Mutating a minibinder against a bacterial four helix bundle protein

The target was a bacterial four helix bundle protein with this sequence: MKHQKQTGYRNLKVYQQAHRLALEIHEISLSLPRFELYEEGSQIRGSSKSVSSNIVEGFSLRHYKNEYLRYLSLAYASSQETIEHLDYLFETGSLENKESYRRLSKDYNDLCGMLFNLIQSVREKHETEIFDRLDNG

The starting minibinder was: SLFEKLLAQPTFLSALKYVLQSPYEDIKKISDKEIEEILSFYAKRGASPFDLALFKVYVEIIKESSN

Co-folded model of the target and the binder:
């Protein structure tokens, strides 16, 4: 059975980046000082995984413009939260590797930009589809 | 009111998440003047231009919808 026919969201670049980054966050969170395991480390694992889960939920509801935009916007917000957790972890010294901090921060900022662009694309594309639905109502 | 609740949030990111989870009917009741007041309030408190833009776009799209 072909995988892409059952899971179209896996073809989205924003999903692929969110998923990869969440796995990287998970990995680095396990190497943080022990007290962070249930503090900022737990929070950053949650926020990073929420990015991908919100993209998936939005994709499943993509026929409905407002719901798709809502979940993509929640994914954007979770990406910003993850950046704030990275900043805190680095500034408090819990995340010592400067290269990891800089690369992850850059990658999450790129993800935010990709999400913002996708949100604008959904806004523009959906106007025709919404009009067609209202004609049927 | 949703306007009052949005101004009561501890951070703009919290306010953004709050509006994203609010009923569309409540969002549609926020006046254009109230939107600008929320944006100005949080901009003065250091909210990122991208986050402010996202809030504005989302609310405007909901207010423009016929639902």
């Amino acid at each position: 059975m072909k995988h892409q026919k059952q899971t179209g969201y896996r073809n989205l670049k924003v999903y692929q980046q969110a998923h990869r980054l969440a796995l990287e966050i998970h990995e680095i969170s396990l190497s943080l000082p022990r007290f962070e395991l249930y503090e900022e480390g737990s929070q950053i694992r949650g926020s990073s995984k929420s990015v991908s889960s919100n993209i998936v939920e939005g994709f499943s509801l993509r026929h409905y413009k407002n719901e798709y935009l809502r979940y993509l916007s929640l994914a954007y917000a979770s990406s910003q939260e993850t950046i704030e957790h990275l900043d805190y972890l680095f500034e408090t010294g819990s995340l010592e590797n400067k290269e990891s901090y800089r690369r992850l921060s850059k990658d999450y900022n790129d993800l935010c930009g990709m999400l913002f662009n996708l949100i604008q694309s959904v806004r523009e594309k959906h106007e025709t589809e919404i009009f067609d639905r209202l004609d049927n109502g | 009111s949703l306007f009052e609740k949005l101004l009561a949030q501890p951070t703009f990111l919290s306010a953004l998440k709050y509006v994203l989870q609010s009923p569309y009917e409540d969002i549609k009741k926020i006046s254009d003047k109230e939107i600008e007041e929320i944006l100005s309030f949080y901009a003065k408190r250091g909210a990122s231009p991208f986050d402010l833009a996202l809030f504005k776009v989302y609310v405007e799209i909901i207010k423009e919808s016929s639902n």

All structures and changes in binding described here were predicted by computation, not measured.

The first step applied L13P/L54R to the starting design, the initial template. Binder Leu13 had rested on target Ala77, Gln80 and Glu81, and Leu54 on target Ser73, Tyr76 and Ile119. The modelled interface deteriorated sharply, and the template was retained. The variant could not be placed reliably on the target. Proline may have disrupted the binder's second helix, and arginine may have forced a charge into a largely nonpolar site, but their effects could not be separated.

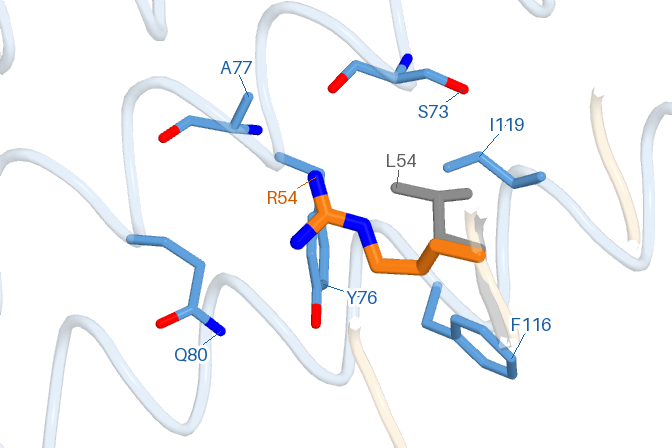
L54R, laid onto the earlier design's pose, with the old side chain gray, the new one orange and target residues, including Ser73, Tyr76 and Ile119, blue. Throughout, dashed lines are the polar contacts of just the one model drawn; the text follows the consensus of the predictions, so the two can differ.

The next mutation, V57L, replaced a valine in the binder's fifth helix that touched target Arg123. The modelled interaction got stronger, and V57L entered the template. Leu57 still lay against Arg123, while binder Asp51 gained packing against target Tyr76. The longer side chain probably filled the space between the helices better.

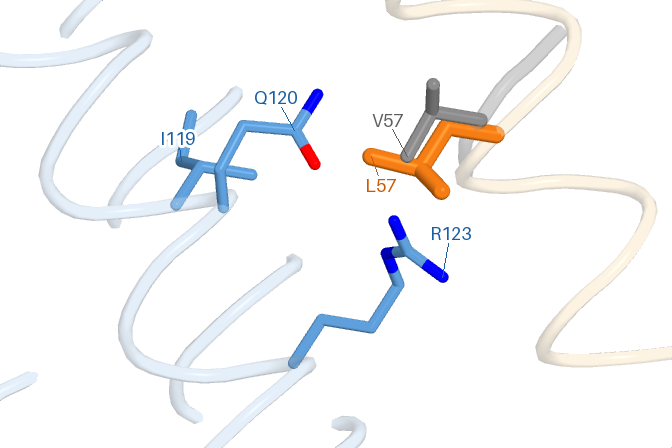
V57L beside target Ile119, Gln120 and Arg123.

One helical turn further along, I61T changed an isoleucine that leaned on target Leu69 and Arg123. This greatly improved the modelled interface and was carried forward. Thr61 kept the contact with Leu69 and formed a hydrogen bond to Arg123. Threonine likely suited this mixed site by offering a methyl group to the leucine and a hydroxyl to the arginine.

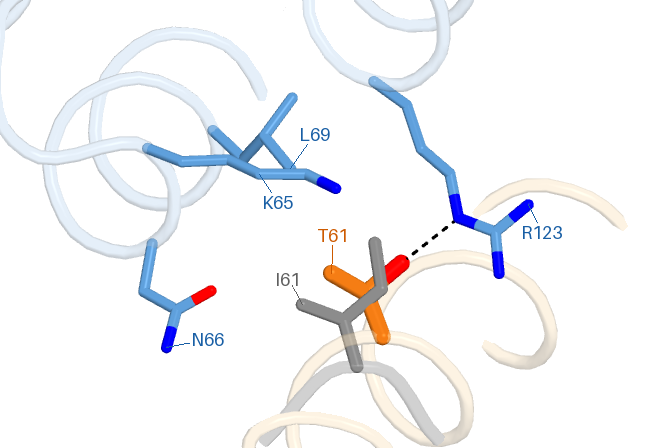
I61T with target Lys65, Asn66, Leu69 and Arg123.

L16K/N67D altered binder Leu16, which touched target Tyr76, and Asn67, a loop residue with no lasting target contact. The modelled interaction got weaker, so neither mutation was kept. Lys16 hydrogen-bonded to target Gln80 instead, and Asp67 found no steady partner. Binder Leu13 lost its packing on Gln80, and binder Asp51 lost packing and a hydrogen bond with Tyr76. Disturbance around that tyrosine was a plausible cause, although neither mutation was tested alone.

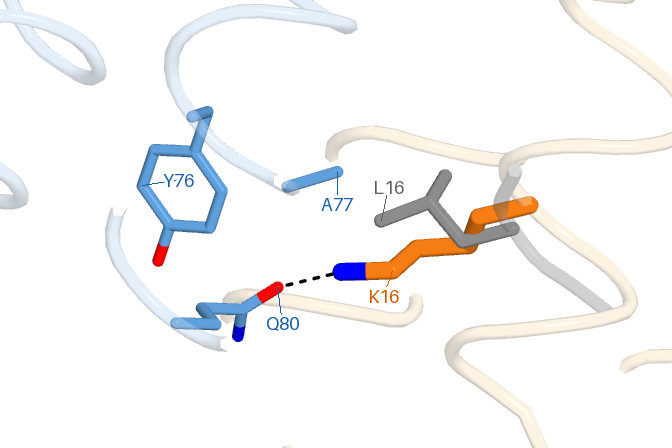
L16K near target Tyr76, Ala77 and Gln80.

S48N/F50M changed binder Ser48, a loop residue without a steady partner, and Phe50, which sat against target Phe116. The modelled interface improved, and both mutations joined the template. Asn48 only grazed target Gln80, whereas Met50 reached target Tyr76 and Gly113 as well as Phe116. A flexible chain may have followed this surface better than a rigid ring, but the gain could be assigned only to the pair.

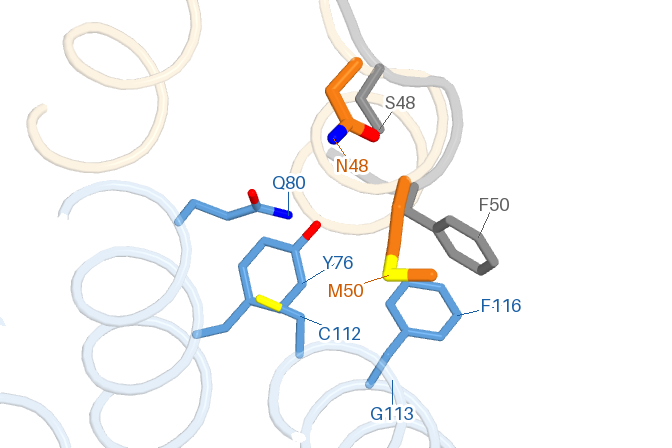
S48N/F50M with target Tyr76, Gln80, Gly113 and Phe116.

D51T replaced a fifth-helix aspartate that packed against target Tyr76 and hydrogen-bonded to both it and target Gln80. The modelled interaction was essentially unchanged, and the template kept Asp51. Thr51 preserved the packing and hydrogen bonds with Tyr76 but not the bond to Gln80, while binder Lys17 gained contact with target Ala77. A negative charge therefore seemed unnecessary here.

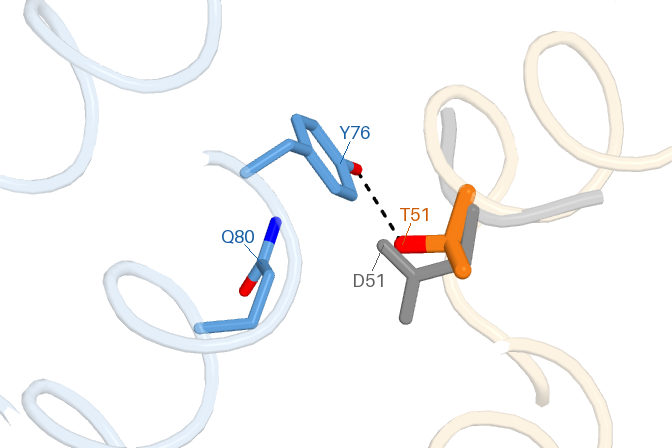
D51T beside target Tyr76 and Gln80.

In the following step, M50Q exchanged the methionine spanning target Tyr76, Gly113 and Phe116. The modelled interface held about level, so Met50 stayed. Gln50 touched both aromatic rings and hydrogen-bonded to Tyr76, but no longer reached Gly113. Glutamine is similarly long and flexible, and its new bond may have offset the lost packing.

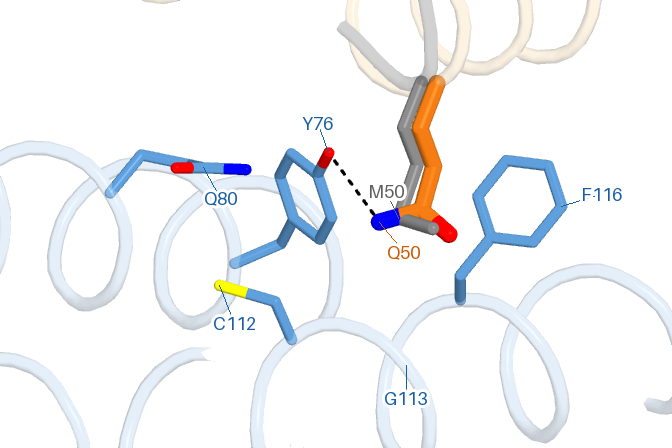
M50Q among target Tyr76, Gly113 and Phe116.

Y58D put aspartate in place of a fifth-helix tyrosine that lay against target Arg70. The modelled interaction became much weaker, and the mutation was dropped. Asp58 still touched Arg70 and formed a salt bridge with it, and binder Val19, Ser22 and Tyr24 also gained contacts with that arginine. However, binder Met50, Asp51 and Leu54 lost their respective contacts with target Gly113, Gln80 and Ser73. The charge pair apparently could not replace the broad ring, perhaps because the binder shifted around the shorter side chain.

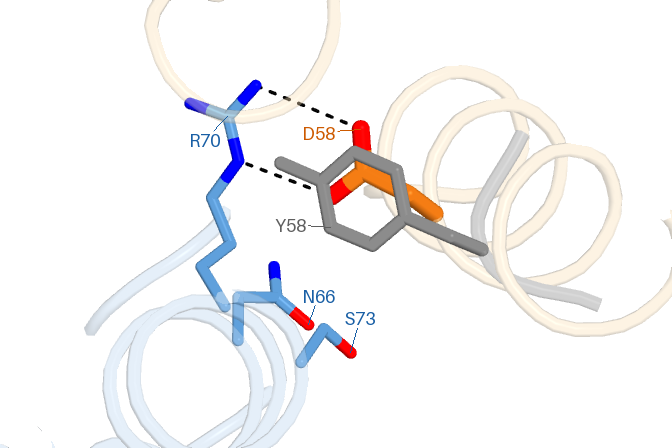
Y58D with target Asn66, Arg70 and Ser73.

L20W/L57W changed a leucine on each of two binder helices. Leu20 had contacted target Arg70, Ser73 and Leu74, with a backbone hydrogen bond to Arg70, and Leu57 by now touched target Ile119, Gln120 and Arg123. The modelled interface deteriorated severely, and both leucines stayed. No reliable bound arrangement emerged. Tryptophan was probably too bulky for at least one of these sites.

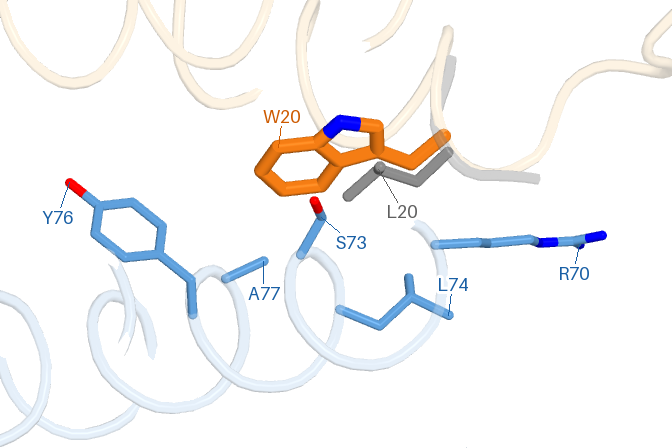
L20W near target Arg70, Ser73 and Leu74.

D51M returned to the binder aspartate that hydrogen-bonded to target Tyr76 and Gln80. There was little change in the modelled interaction, and the mutation was not adopted. Met51 packed against both residues and retained only the backbone hydrogen bond to Tyr76. Aspartate, threonine and methionine all shared that bond and packing on the tyrosine, which suggested that these mattered more than side-chain polarity.

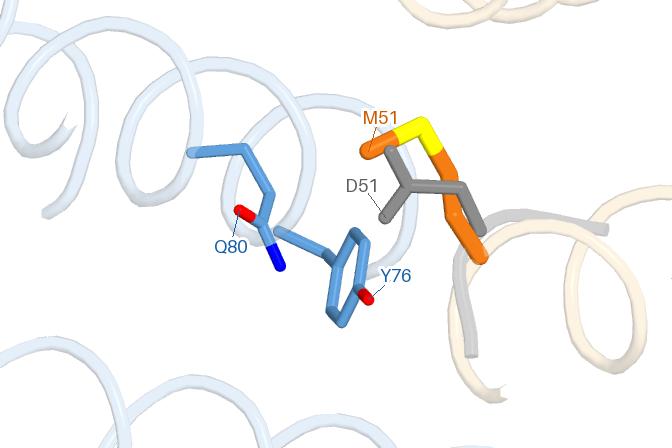
D51M beside target Tyr76 and Gln80.

On the binder's second helix, K17H replaced a lysine that lay against target Glu81 and formed a salt bridge with it. The modelled interface was much the same, leaving Lys17 in the template. His17 touched target Ala77 instead, and binder Asp51 gained packing on target Gln80. Either the salt bridge contributed little, as is common near solvent, or the new packing made up for it.

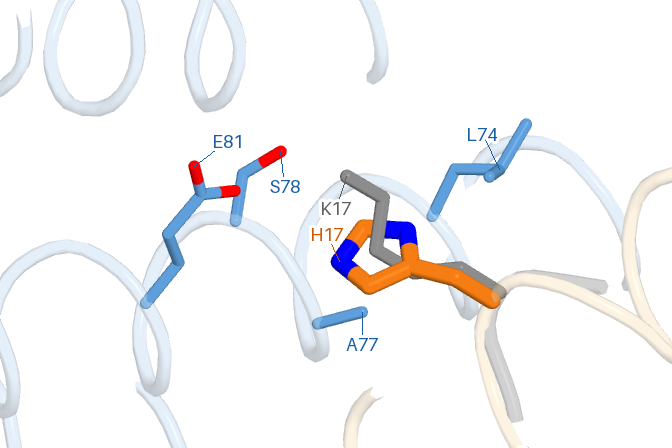
K17H with target Leu74, Ala77 and Glu81.

Y58E substituted glutamate for the binder tyrosine resting on target Arg70. This weakened the modelled interaction, and Tyr58 was retained. Glu58 formed a salt bridge with Arg70, and binder Val19, Ser22 and Tyr24 again gained contacts there, while binder Met50 and Leu54 parted from target Gly113 and Ser73. The penalty was smaller than with aspartate, possibly owing to glutamate's longer reach, but neither acid matched the ring.

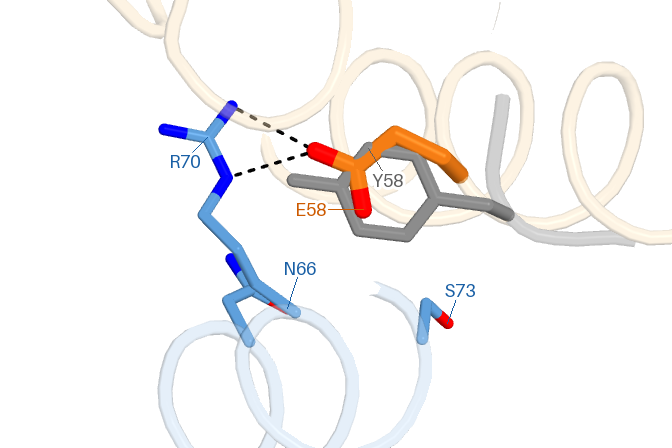
Y58E with target Asn66, Arg70 and Ser73.

The next step, L54I, reshaped the leucine nestled among target Ser73, Tyr76, Phe116 and Ile119. The modelled interface showed no clear change, and the template was left alone. Ile54 kept all those partners except Ser73, while binder Met50 lost target Gly113 and binder Asp51 lost its bond to target Gln80. Similar nonpolar bulk seemed sufficient. The same contacts had vanished with Y58D, so their loss alone was unlikely to explain that result.

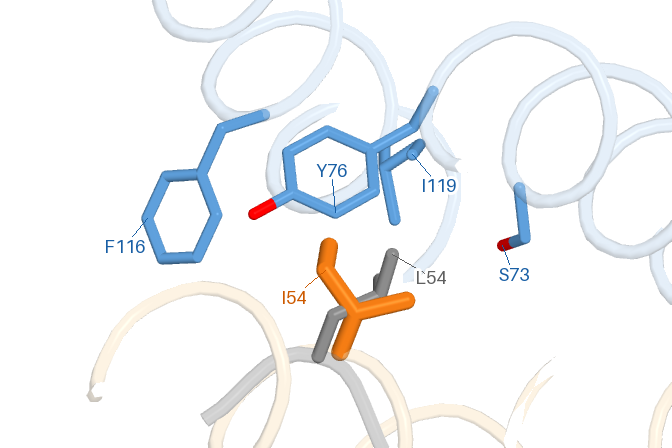
L54I among target Ser73, Tyr76, Phe116 and Ile119.

S65E changed a loop serine near the binder's C terminus that hydrogen-bonded to target Asn66. The modelled interaction remained about as strong, and Ser65 stayed. Glu65 made no persistent target contact, suggesting that this peripheral bond was worth little.

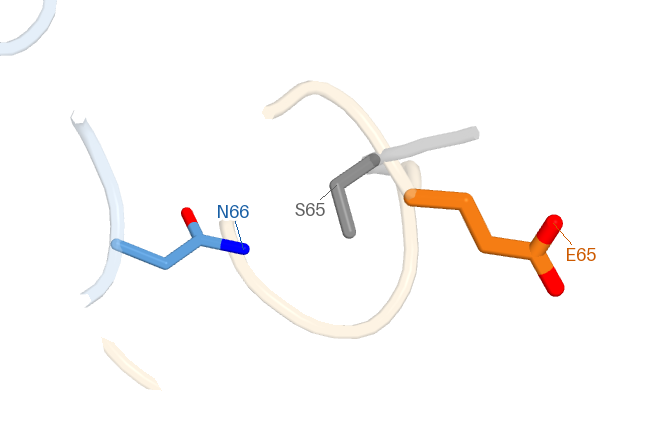
S65E near target Asn66.

In the binder's third helix, Y24W replaced a tyrosine that touched target Asn66 and hydrogen-bonded to target Glu67. It made no appreciable difference to the modelled interface and was not carried forward. Trp24 lay against both residues without the hydrogen bond, so its larger ring may have compensated for the missing hydroxyl.

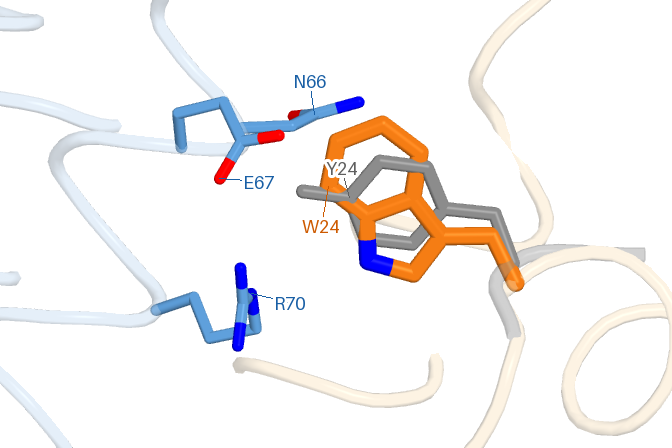
Y24W beside target Asn66, Glu67 and Arg70.

Q21Y/L54G altered binder Gln21, which only brushed target Leu74, and Leu54, which contacted target Ser73, Tyr76, Phe116 and Ile119. The modelled interface deteriorated, and the pair was discarded. Tyr21 settled against Leu74, but Gly54 kept only a faint contact with Phe116. Glycine probably left a cavity and loosened the helix, outweighing any benefit from the tyrosine, although the mutations were not tried separately.

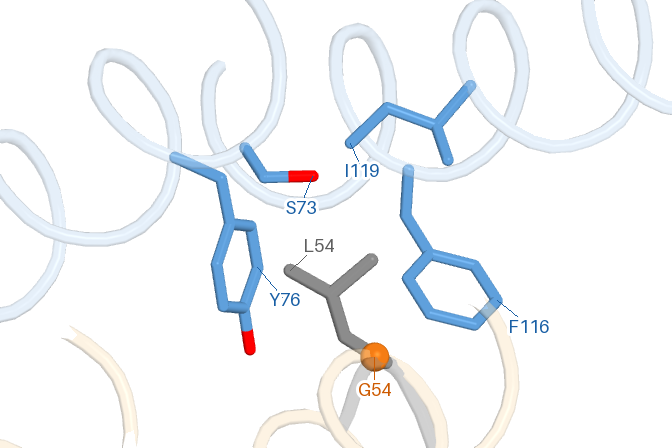
L54G among target Ser73, Tyr76, Phe116 and Ile119.

The best design overall carried S48N/F50M/V57L/I61T. Its interface was predicted with confidence, and its modelled interaction was much stronger than that of the starting design. Its sequence was: SLFEKLLAQPTFLSALKYVLQSPYEDIKKISDKEIEEILSFYAKRGANPMDLALFKLYVETIKESSN

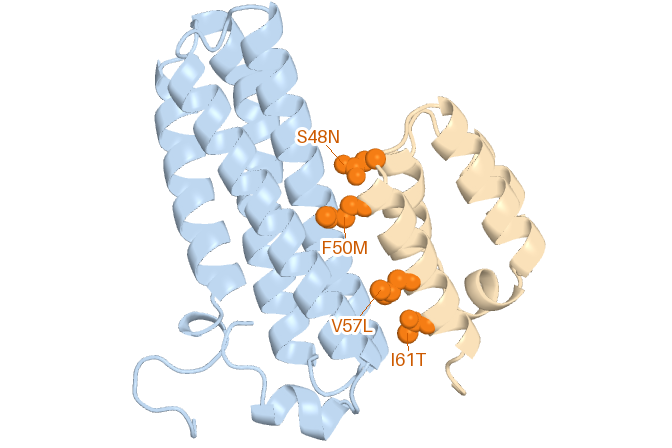
The whole final complex, with the target pale blue, the binder pale orange and the side chains of S48N/F50M/V57L/I61T as orange spheres.

Against this target, the predictions favored a binder whose fifth helix covered target Tyr76, Phe116 and Ile119 with medium-sized, mostly nonpolar side chains. On the binder, that meant leucine or isoleucine at 54, leucine at 57, and a flexible methionine or glutamine at 50, both tested alongside Asn48. They also favored threonine at 61, hydrogen-bonded to target Arg123, and tyrosine at 58, lying against target Arg70. Binder leucines 13, 16 and 20 supplied the packing from the second helix, while positions 17, 24, 51 and 65 tolerated the alternatives tried.

The predictions disfavored acidic residues at binder position 58, despite the salt bridge they formed. On the less certain evidence of paired mutations, they also argued against proline at 13, lysine at 16, arginine or glycine at 54, and tryptophans at 20 and 57.